The target was small ribosomal subunit protein bS6 from Rubritalea.

Target sequence: MSRKYEGLVVLDTKGKEGSVDEFVSEVGKVLEANGATLDEVKQLGRKEFAYNARQIEGGVYVNYFFNASPEAVAEIKTALDLVKGIYMHQYRRIG

Starting nanobody, numbered sequentially rather than by an antibody scheme: QVQLQESGGGLVQAGGSLRLSCAASGHTDRILTVGWFRQAPGKEREFVGAIEVAGGSPSYADSVKDRFTISRDNAKNTVYLEMNNLKPEDTAVYYCAALGYSDDYDYPGYIKVYWGQGTQVTVSS

In silico complex, binder last:
Amino acid sequence: MSRKYEGLVVLDTKGKEGSVDEFVSEVGKVLEANGATLDEVKQLGRKEFAYNARQIEGGVYVNYFFNASPEAVAEIKTALDLVKGIYMHQYRRIG
Amino acid sequence: QVQLQESGGGLVQAGGSLRLSCAASGHTDRILTVGWFRQAPGKEREFVGAIEVAGGSPSYADSVKDRFTISRDNAKNTVYLEMNNLKPEDTAVYYCAALGYSDDYDYPGYIKVYWGQGTQVTVSS
């Protein structure tokens, strides 16, 4: 059964040669490949990691709003665990 | 399509070591990253660590950092998980997973996850 989710993803752009927009799009493609239907993608901006700044200057926060089954969300979590350059990602159901 | 097969699981005493293998076959030229996950009874599957095919340092979950080592033999299309100083808390079914490009007609060029079937690791106290 499909539900609406909000995914918060924090990106390390240092590890990618392309633009932030290209990395945001790459993550979106991973979500879709693993059963998500994207509704909206909001880049929330760069934020510094004050206490966690071991050579990490900051990250770009991105909200992905999507529909997926709970089983697909589990697969999405696995896929993003495997993507280099993601500091964290978390999900909550909003519908 | 990509197929993954884990091997090397078994029973080991606490403090001991074990090496798991994840052999890939099929369209292995499409694999980007191989990682390890584990699932203990009654718990959710958790990330253990991962390594990119193109190179670079492996990444690890904090709970296994400094005890587990991931390496890759690209000529054999095999990724290894070397587990040292094993604890009873490491008991789980261990899965390898690969992130790679799909040639699925529904999503040409998209990235997807391929799973192995798992191998049991049991650490006795």

Every structure and binding outcome here was computed, and none has been checked by experiment.

## Mutant 1: I111F

As a result of I111F, predicted affinity for the target was neither gained nor lost. The starting nanobody could not be placed on the target with any confidence, and neither could this mutant, so there were no reliable contacts to compare. An aromatic ring at this CDR3 position was not enough to establish an interface, and the starting design remained the parent.

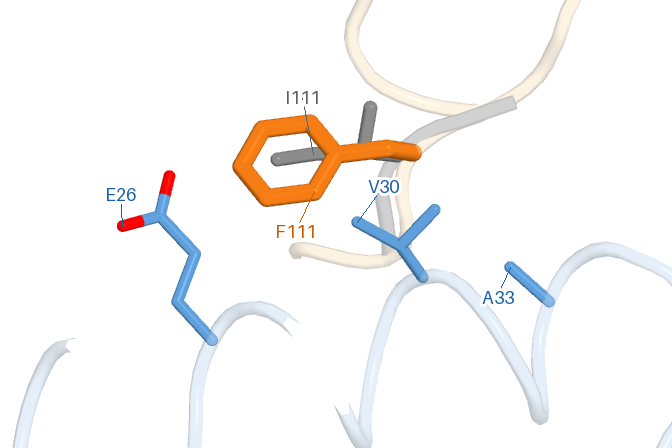
The I111F site near target Glu26, Val30 and Ala33, with the old side chain in gray, the new one in orange and target residues in blue. In every panel, a dashed line is a polar contact in that particular model; the text counts only contacts that most of the models share.

## Mutant 2: T33A and Y110N

The predicted affinity of the T33A, Y110N double mutant increased, and it became the parent. A defined binding mode now appeared. The binder's new Ala33, in CDR1, packed against target Leu82, while Asn110 in CDR3 only grazed the target's own Ala33. A methyl group may fit against leucine more comfortably than a branched, polar threonine, but the mutations arrived together and neither could be credited alone.

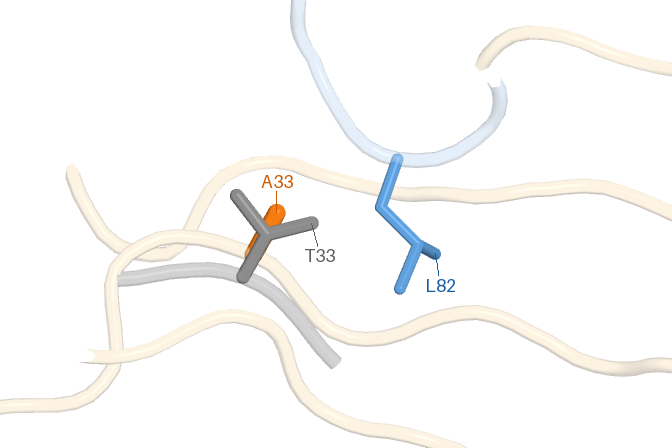
The binder's T33A mutation beside target Leu82.

## Mutant 3: E52F

When E52F was introduced into the parent, modelled binding improved greatly. Glu52 in CDR2 had rested against target Lys84 without forming a salt bridge. Phe52 kept that contact and also reached target Leu82, and the binder's Gly55 gained a backbone hydrogen bond to Lys84. The ring probably suited the spot because it could cover both the leucine and the aliphatic stem of the lysine. This mutant became the parent.

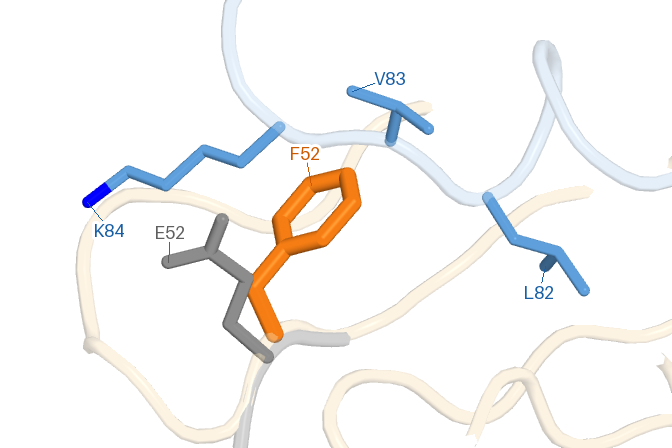
E52F with target Leu82, Val83 and Lys84.

## Mutant 4: A98L

In silico, the A98L mutant's affinity declined relative to the parent. Ala98, at the base of CDR3, made only marginal contact with target Leu82, and the larger leucine made no more. The contacts did not explain the decline, though the added bulk may have disturbed the nanobody's own packing. The mutation was dropped.

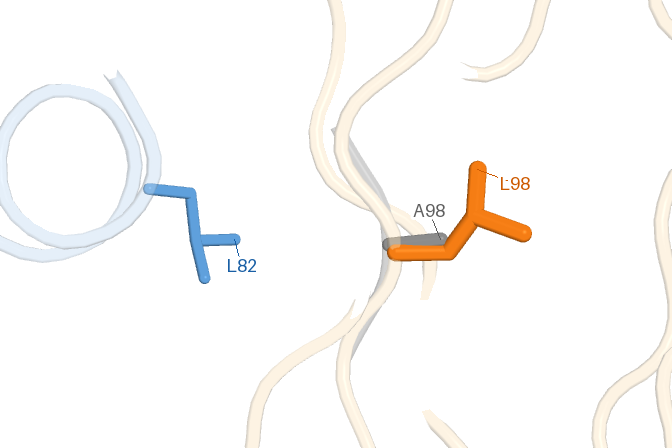
A98L near target Leu82.

## Mutant 5: G35A

The story with G35A was that it was predicted to bind far worse. Gly35, at the end of CDR1, had just brushed target Leu82, and with alanine there the complex no longer had a dependable pose. So large an effect from one methyl group suggested that there was no spare room here, either against Leu82 or within the nanobody. The parent kept its glycine.

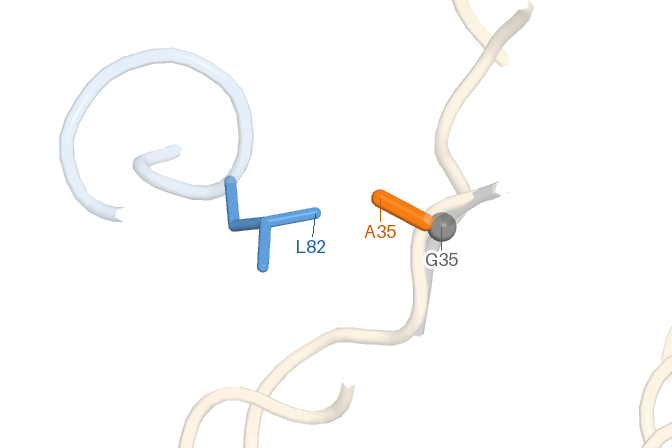
G35A near target Leu82, with the mutant superimposed on the parent's pose.

## Mutant 6: A54H and L99F

With A54H and L99F together, affinity was expected to fall sharply. In the parent, Ala54 in CDR2 lay at the very edge of target Lys84, while Leu99 in CDR3 sat in a hydrophobic patch formed by target Ala79, Leu82 and Val83. The mutant could not be docked convincingly. Either ring might have crowded the interface, and this pair could not tell them apart. Neither was kept.

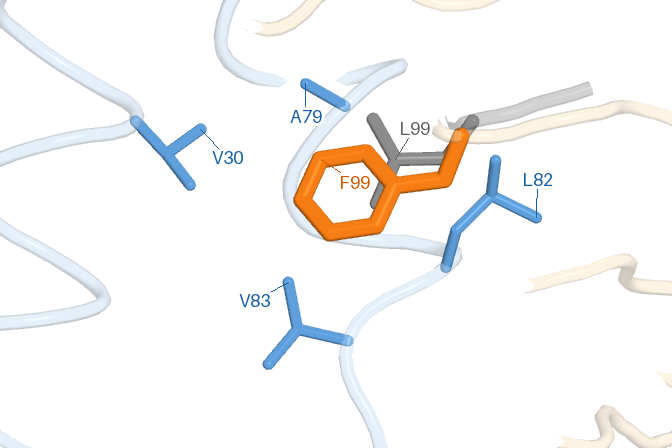
L99F with target Val30, Ala79, Leu82 and Val83.

## Mutant 7: G55F

As a result of G55F, much of the predicted affinity was lost. The backbone hydrogen bond from this CDR2 position to target Lys84 survived, but the ring found nothing to pack against. The contacts gave no cause for the loss. Possibly the loop needed a backbone conformation that glycine adopts more easily than other residues. The parent was retained.

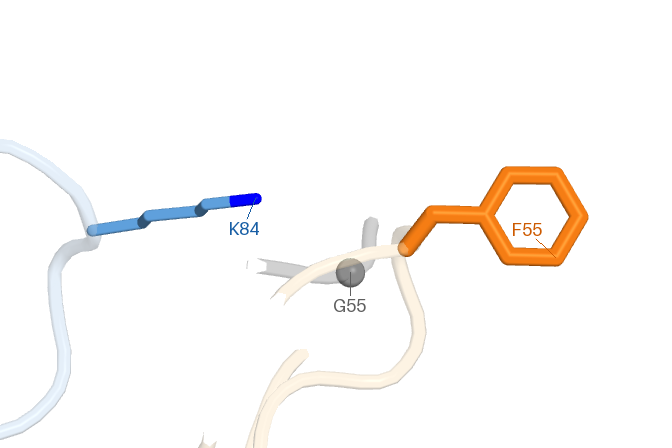
G55F beside target Lys84.

## Mutant 8: I111Y

The I111Y mutant's computed affinity increased, making it the new parent. Ile111 in CDR3 had contributed only a backbone hydrogen bond to target Asn34. Tyr111 preserved it and laid its side chain against target Glu26, Lys29 and Val30, along a helix. Tyrosine is a plausible match for such a mixed surface, with a ring for the valine and a hydroxyl that tolerates charged neighbours. The earlier phenylalanine had been tried before there was a defined interface, so it could not show whether the hydroxyl mattered.

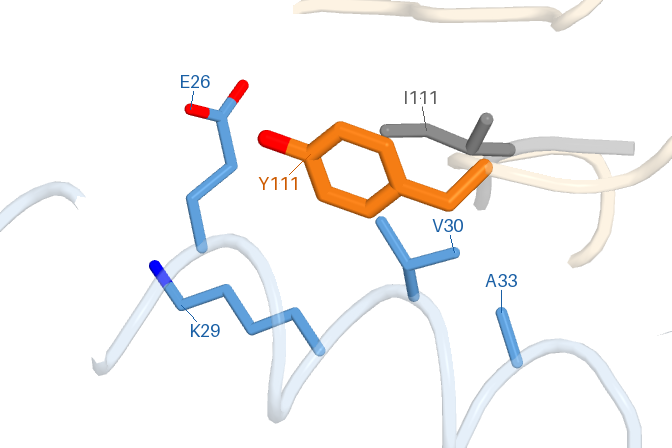
I111Y with target Glu26, Lys29, Val30 and Ala33.

## Mutant 9: F52L

When F52L was introduced into the parent, predicted binding was severely weakened. Phe52 had spanned target Leu82 and Lys84, whereas the leucine mutant had no trustworthy placement at all. Hydrophobicity alone was apparently insufficient at this CDR2 position, where the reach and flat face of the ring seemed to matter. Phe52 stayed.

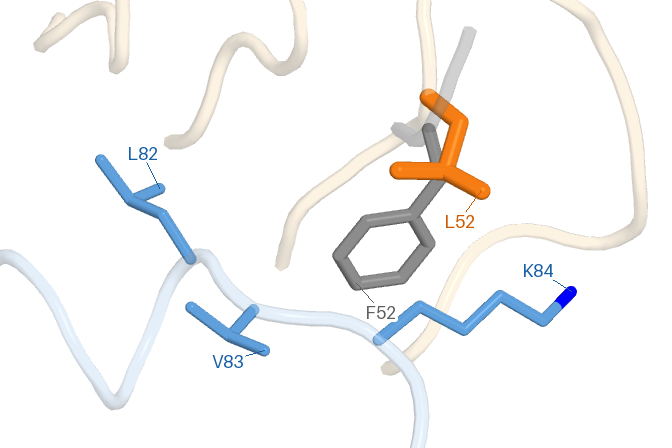
F52L with target Leu82, Val83 and Lys84.

## Mutant 10: G55K

In silico, affinity declined with G55K, and the mutation was set aside. Lys55 maintained the backbone hydrogen bond to target Lys84, and the binder's neighbouring Ala54 now packed on that residue too, so lost contacts were not the explanation. A positive charge near Lys84 may have been unwelcome. Since uncharged phenylalanine had fared even worse, however, giving up glycine was the likelier shared cause.

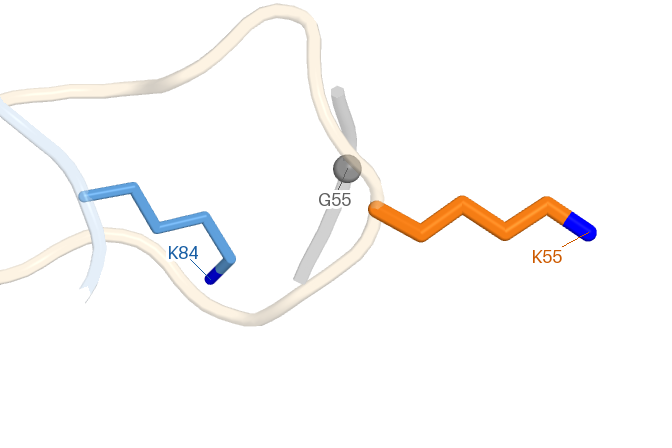
G55K beside target Lys84.

## Mutant 11: F52Y and G55D

The F52Y, G55D mutant was predicted to bind far worse than the parent. Asp55 traded the backbone hydrogen bond for a salt bridge with target Lys84, and the binder's Ser57 added a hydrogen bond to the same lysine. Tyr52 still packed on Lys84 but had let go of target Leu82. The new polar contacts, probably exposed to solvent, seemed a poor exchange for hydrophobic packing and a glycine in the loop. The blame could not be divided, and both mutations were discarded.

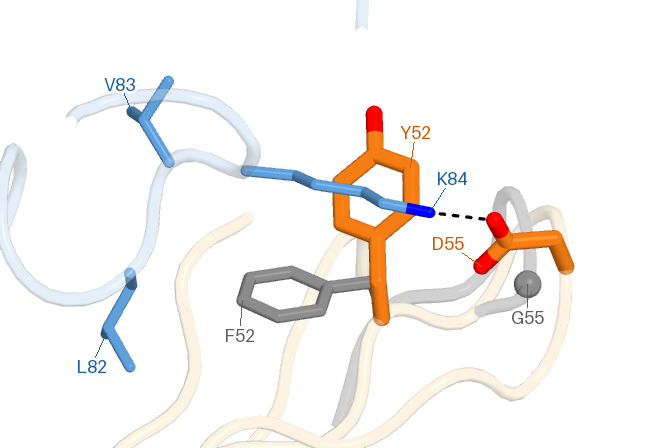
F52Y and G55D with target Leu82, Val83 and Lys84.

## Mutant 12: Y101P

With Y101P, affinity for the target was expected to decrease. Neither tyrosine nor proline at this CDR3 position made a persistent contact with the target. Further along the loop, though, Tyr111 lost its packing on target Glu26 and Val30, while Asn110 settled against target Ala33. Proline restricts the backbone and presumably reshaped the loop, acting on the interface from a distance. The parent stood.

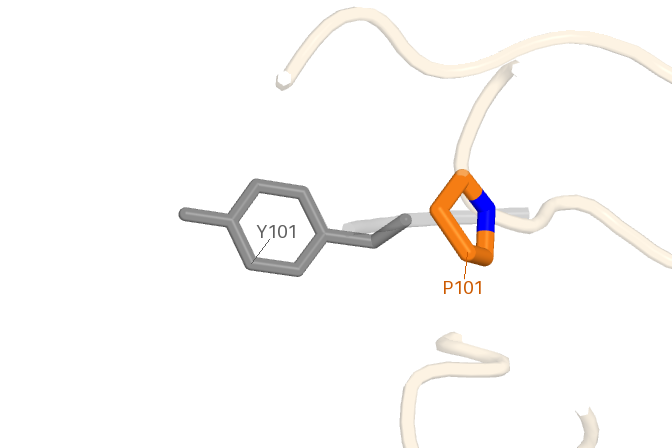
The Y101P site, with no target residue close enough to be drawn.

## Mutant 13: A33Q

As a result of A33Q, predicted affinity dropped steeply. The binder's Ala33 had packed directly on target Leu82, and with glutamine in its place no clear binding mode remained. The starting design, with threonine here, had also lacked one. Both observations fitted a tight, nonpolar site in CDR1 with little room for a larger, polar side chain. Alanine was kept.

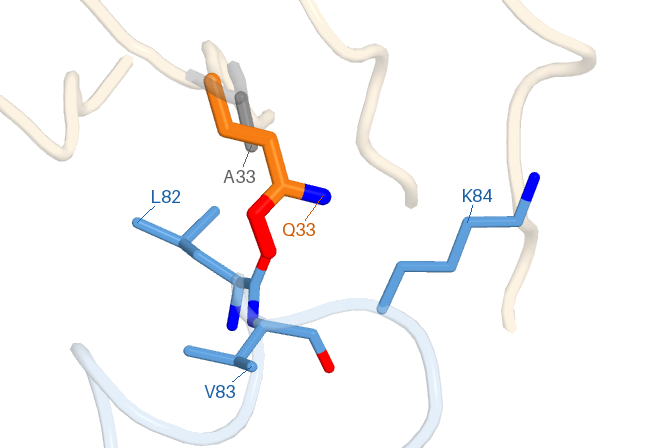
The binder's A33Q mutation with target Leu82, Val83 and Lys84.

## Mutant 14: F52Y and A97M

The modelled affinity of the F52Y, A97M mutant decreased greatly. In the parent, Phe52 packed on target Leu82 and Lys84, and Ala97, at the start of CDR3, was only just within reach of Leu82. The mutant's position on the target was uncertain. The added hydroxyl might have displaced the ring, or methionine might have overfilled a small space, or both. Neither mutation was carried forward.

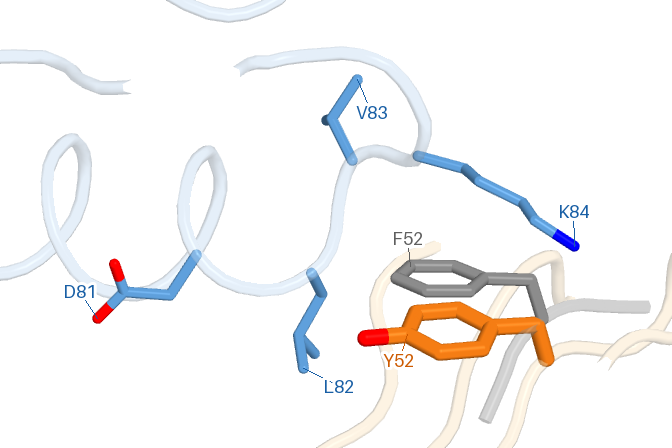
F52Y with target Asp81, Leu82, Val83 and Lys84.

## Mutant 15: F52Y and Y111L

When F52Y and Y111L were introduced into the parent, computed binding was weakened. Tyr52 again held target Lys84 but not Leu82. Leu111, like the original isoleucine, made the backbone hydrogen bond to target Asn34 without packing on Glu26, Lys29 or Val30. Packing was therefore lost at two separate sites, and either could have contributed. The parent was unchanged.

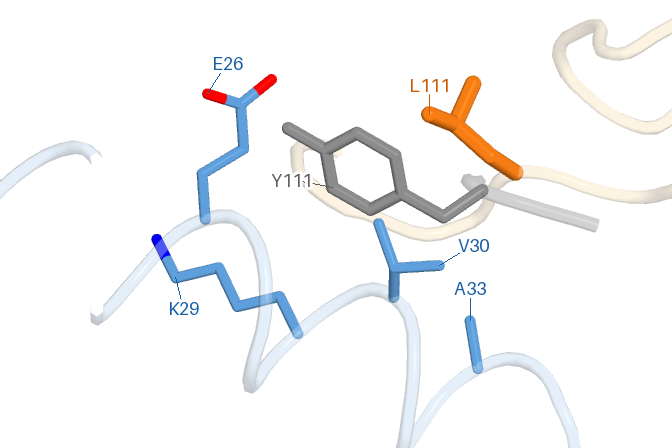
Y111L with target Glu26, Lys29, Val30 and Ala33.

## Mutant 16: A97F

In silico, the A97F mutant's affinity fell far below the parent's. The slight contact between the binder's Ala97 and target Leu82 gave way to a complex with no reliable pose. This mutation came alone, so it showed that a bulky residue here could be enough to upset the modelled interface, probably by crowding the base of CDR3. That also fitted the methionine result. Ala97 was retained.

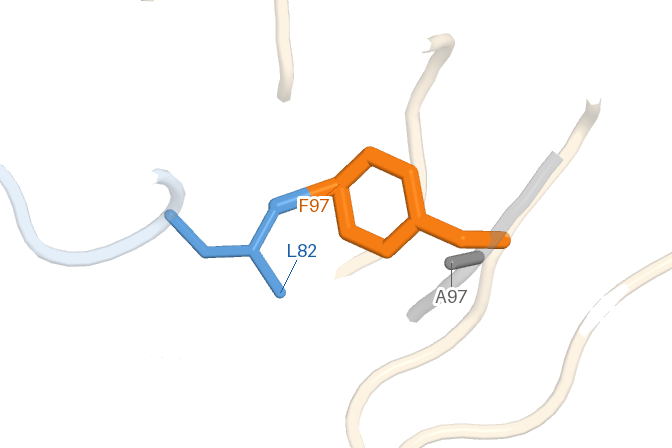
A97F near target Leu82.

## Mutant 17: F52Q

As for F52Q, it was predicted to bind much worse and was not kept. Gln52 still packed on target Lys84, but replaced the ring's packing on Leu82 with a hydrogen bond to that residue's backbone. The binder's Gly55 lost its hydrogen bond to Lys84, and Tyr111 slipped off target Glu26. One polar contact apparently could not substitute for a ring that covered Leu82 and may have steadied the whole pose.

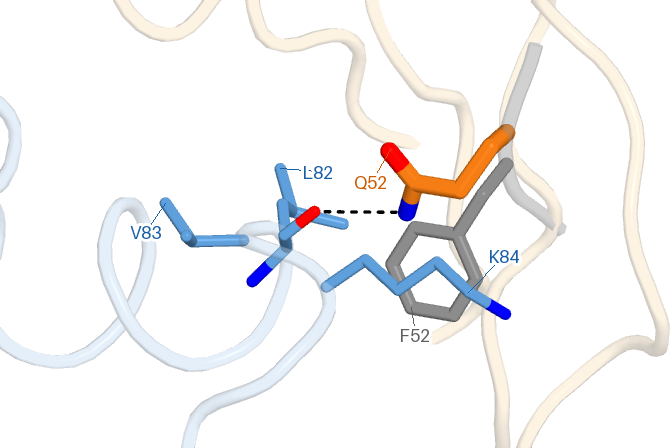
F52Q with target Leu82, Val83 and Lys84.

## Mutant 18: L99F

With L99F on its own, affinity was expected to decrease. Leu99 packed on target Ala79 and Leu82, and Phe99 extended this to Val30 and Val83. Elsewhere, however, the binder's Phe52 lost target Leu82, and Tyr111 shifted onto target Ala33, giving up Glu26 and its backbone hydrogen bond to Asn34. The larger ring seemed to wedge the partners out of register, which may also have contributed when it was paired with A54H. Leu99 stayed.

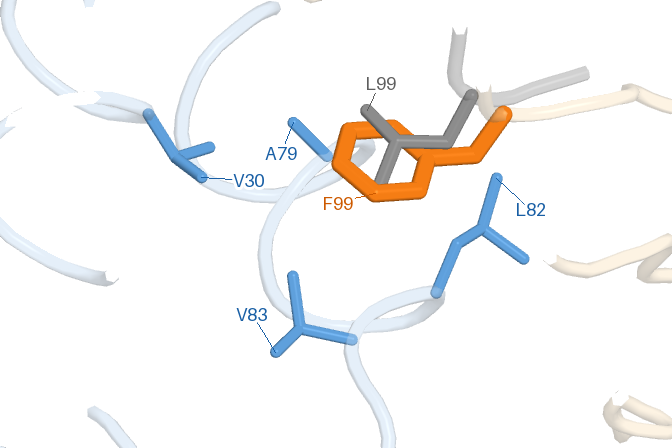
L99F with target Val30, Ala79, Leu82 and Val83.

## Mutant 19: G55S and V113T

As a result of G55S and V113T, a large share of the predicted affinity was lost. Ser55 packed on target Lys84 but lacked glycine's backbone hydrogen bond. Val113 in CDR3 had packed on target Thr78 and Ala79, whereas the similarly shaped but polar Thr113 only skimmed those residues, along with Asn34 and Leu82. The binder's Leu99 also lost target Ala79, and Tyr111 lost both Glu26 and its hydrogen bond to Asn34. Either mutation could have started this general loosening, and neither was adopted.

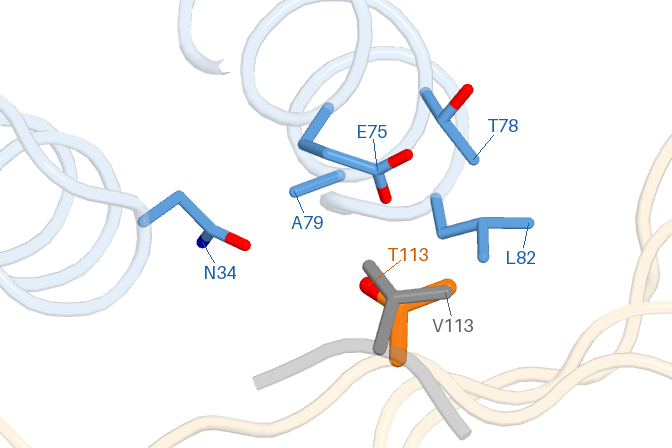
V113T with target Asn34, Glu75, Thr78, Ala79 and Leu82.

## The best design and what the target favored

The best design was mutant 8, which carried T33A, E52F, Y110N and I111Y. It had a confidently modelled interface and was predicted to bind far better than the starting nanobody.

Final sequence: QVQLQESGGGLVQAGGSLRLSCAASGHTDRILAVGWFRQAPGKEREFVGAIFVAGGSPSYADSVKDRFTISRDNAKNTVYLEMNNLKPEDTAVYYCAALGYSDDYDYPGNYKVYWGQGTQVTVSS

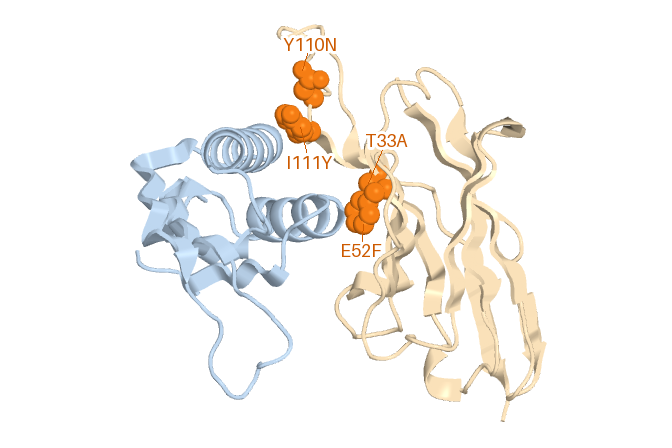
The whole final complex, with the target in pale blue, the binder in pale orange and the side chains that differ from the start as orange spheres.

The predictions favored a close, largely hydrophobic fit around target Leu82, made by the binder's Ala33, Phe37, Phe52 and Leu99. They preferred a small side chain at binder position 33 and leucine over phenylalanine at 99. At 52 they favored phenylalanine, spanning target Leu82 and Lys84. Glutamate, leucine and glutamine were all much poorer there, and tyrosine, tried only in pairs, appeared in no improved mutant. Binder position 55 did best as glycine, with its backbone hydrogen bond to Lys84.

On the other target helix, the predictions favored the binder's Tyr111 over aliphatic residues, with its ring against Glu26, Lys29 and Val30. The binder's nonpolar Val113 covered target Thr78 and Ala79, although its importance was never isolated. The framework completed the interface, with Phe37 on target Thr78 and Asp81, Phe47 on Asp81 and Trp115 on Thr78, but none of these was mutated.

The models argued against added bulk at binder positions 35, 97 and 98, and against proline at 101. They also gave no reward for extra contacts, whether a salt bridge or a larger ring, in mutants that pulled the binder's residue 52 off target Leu82.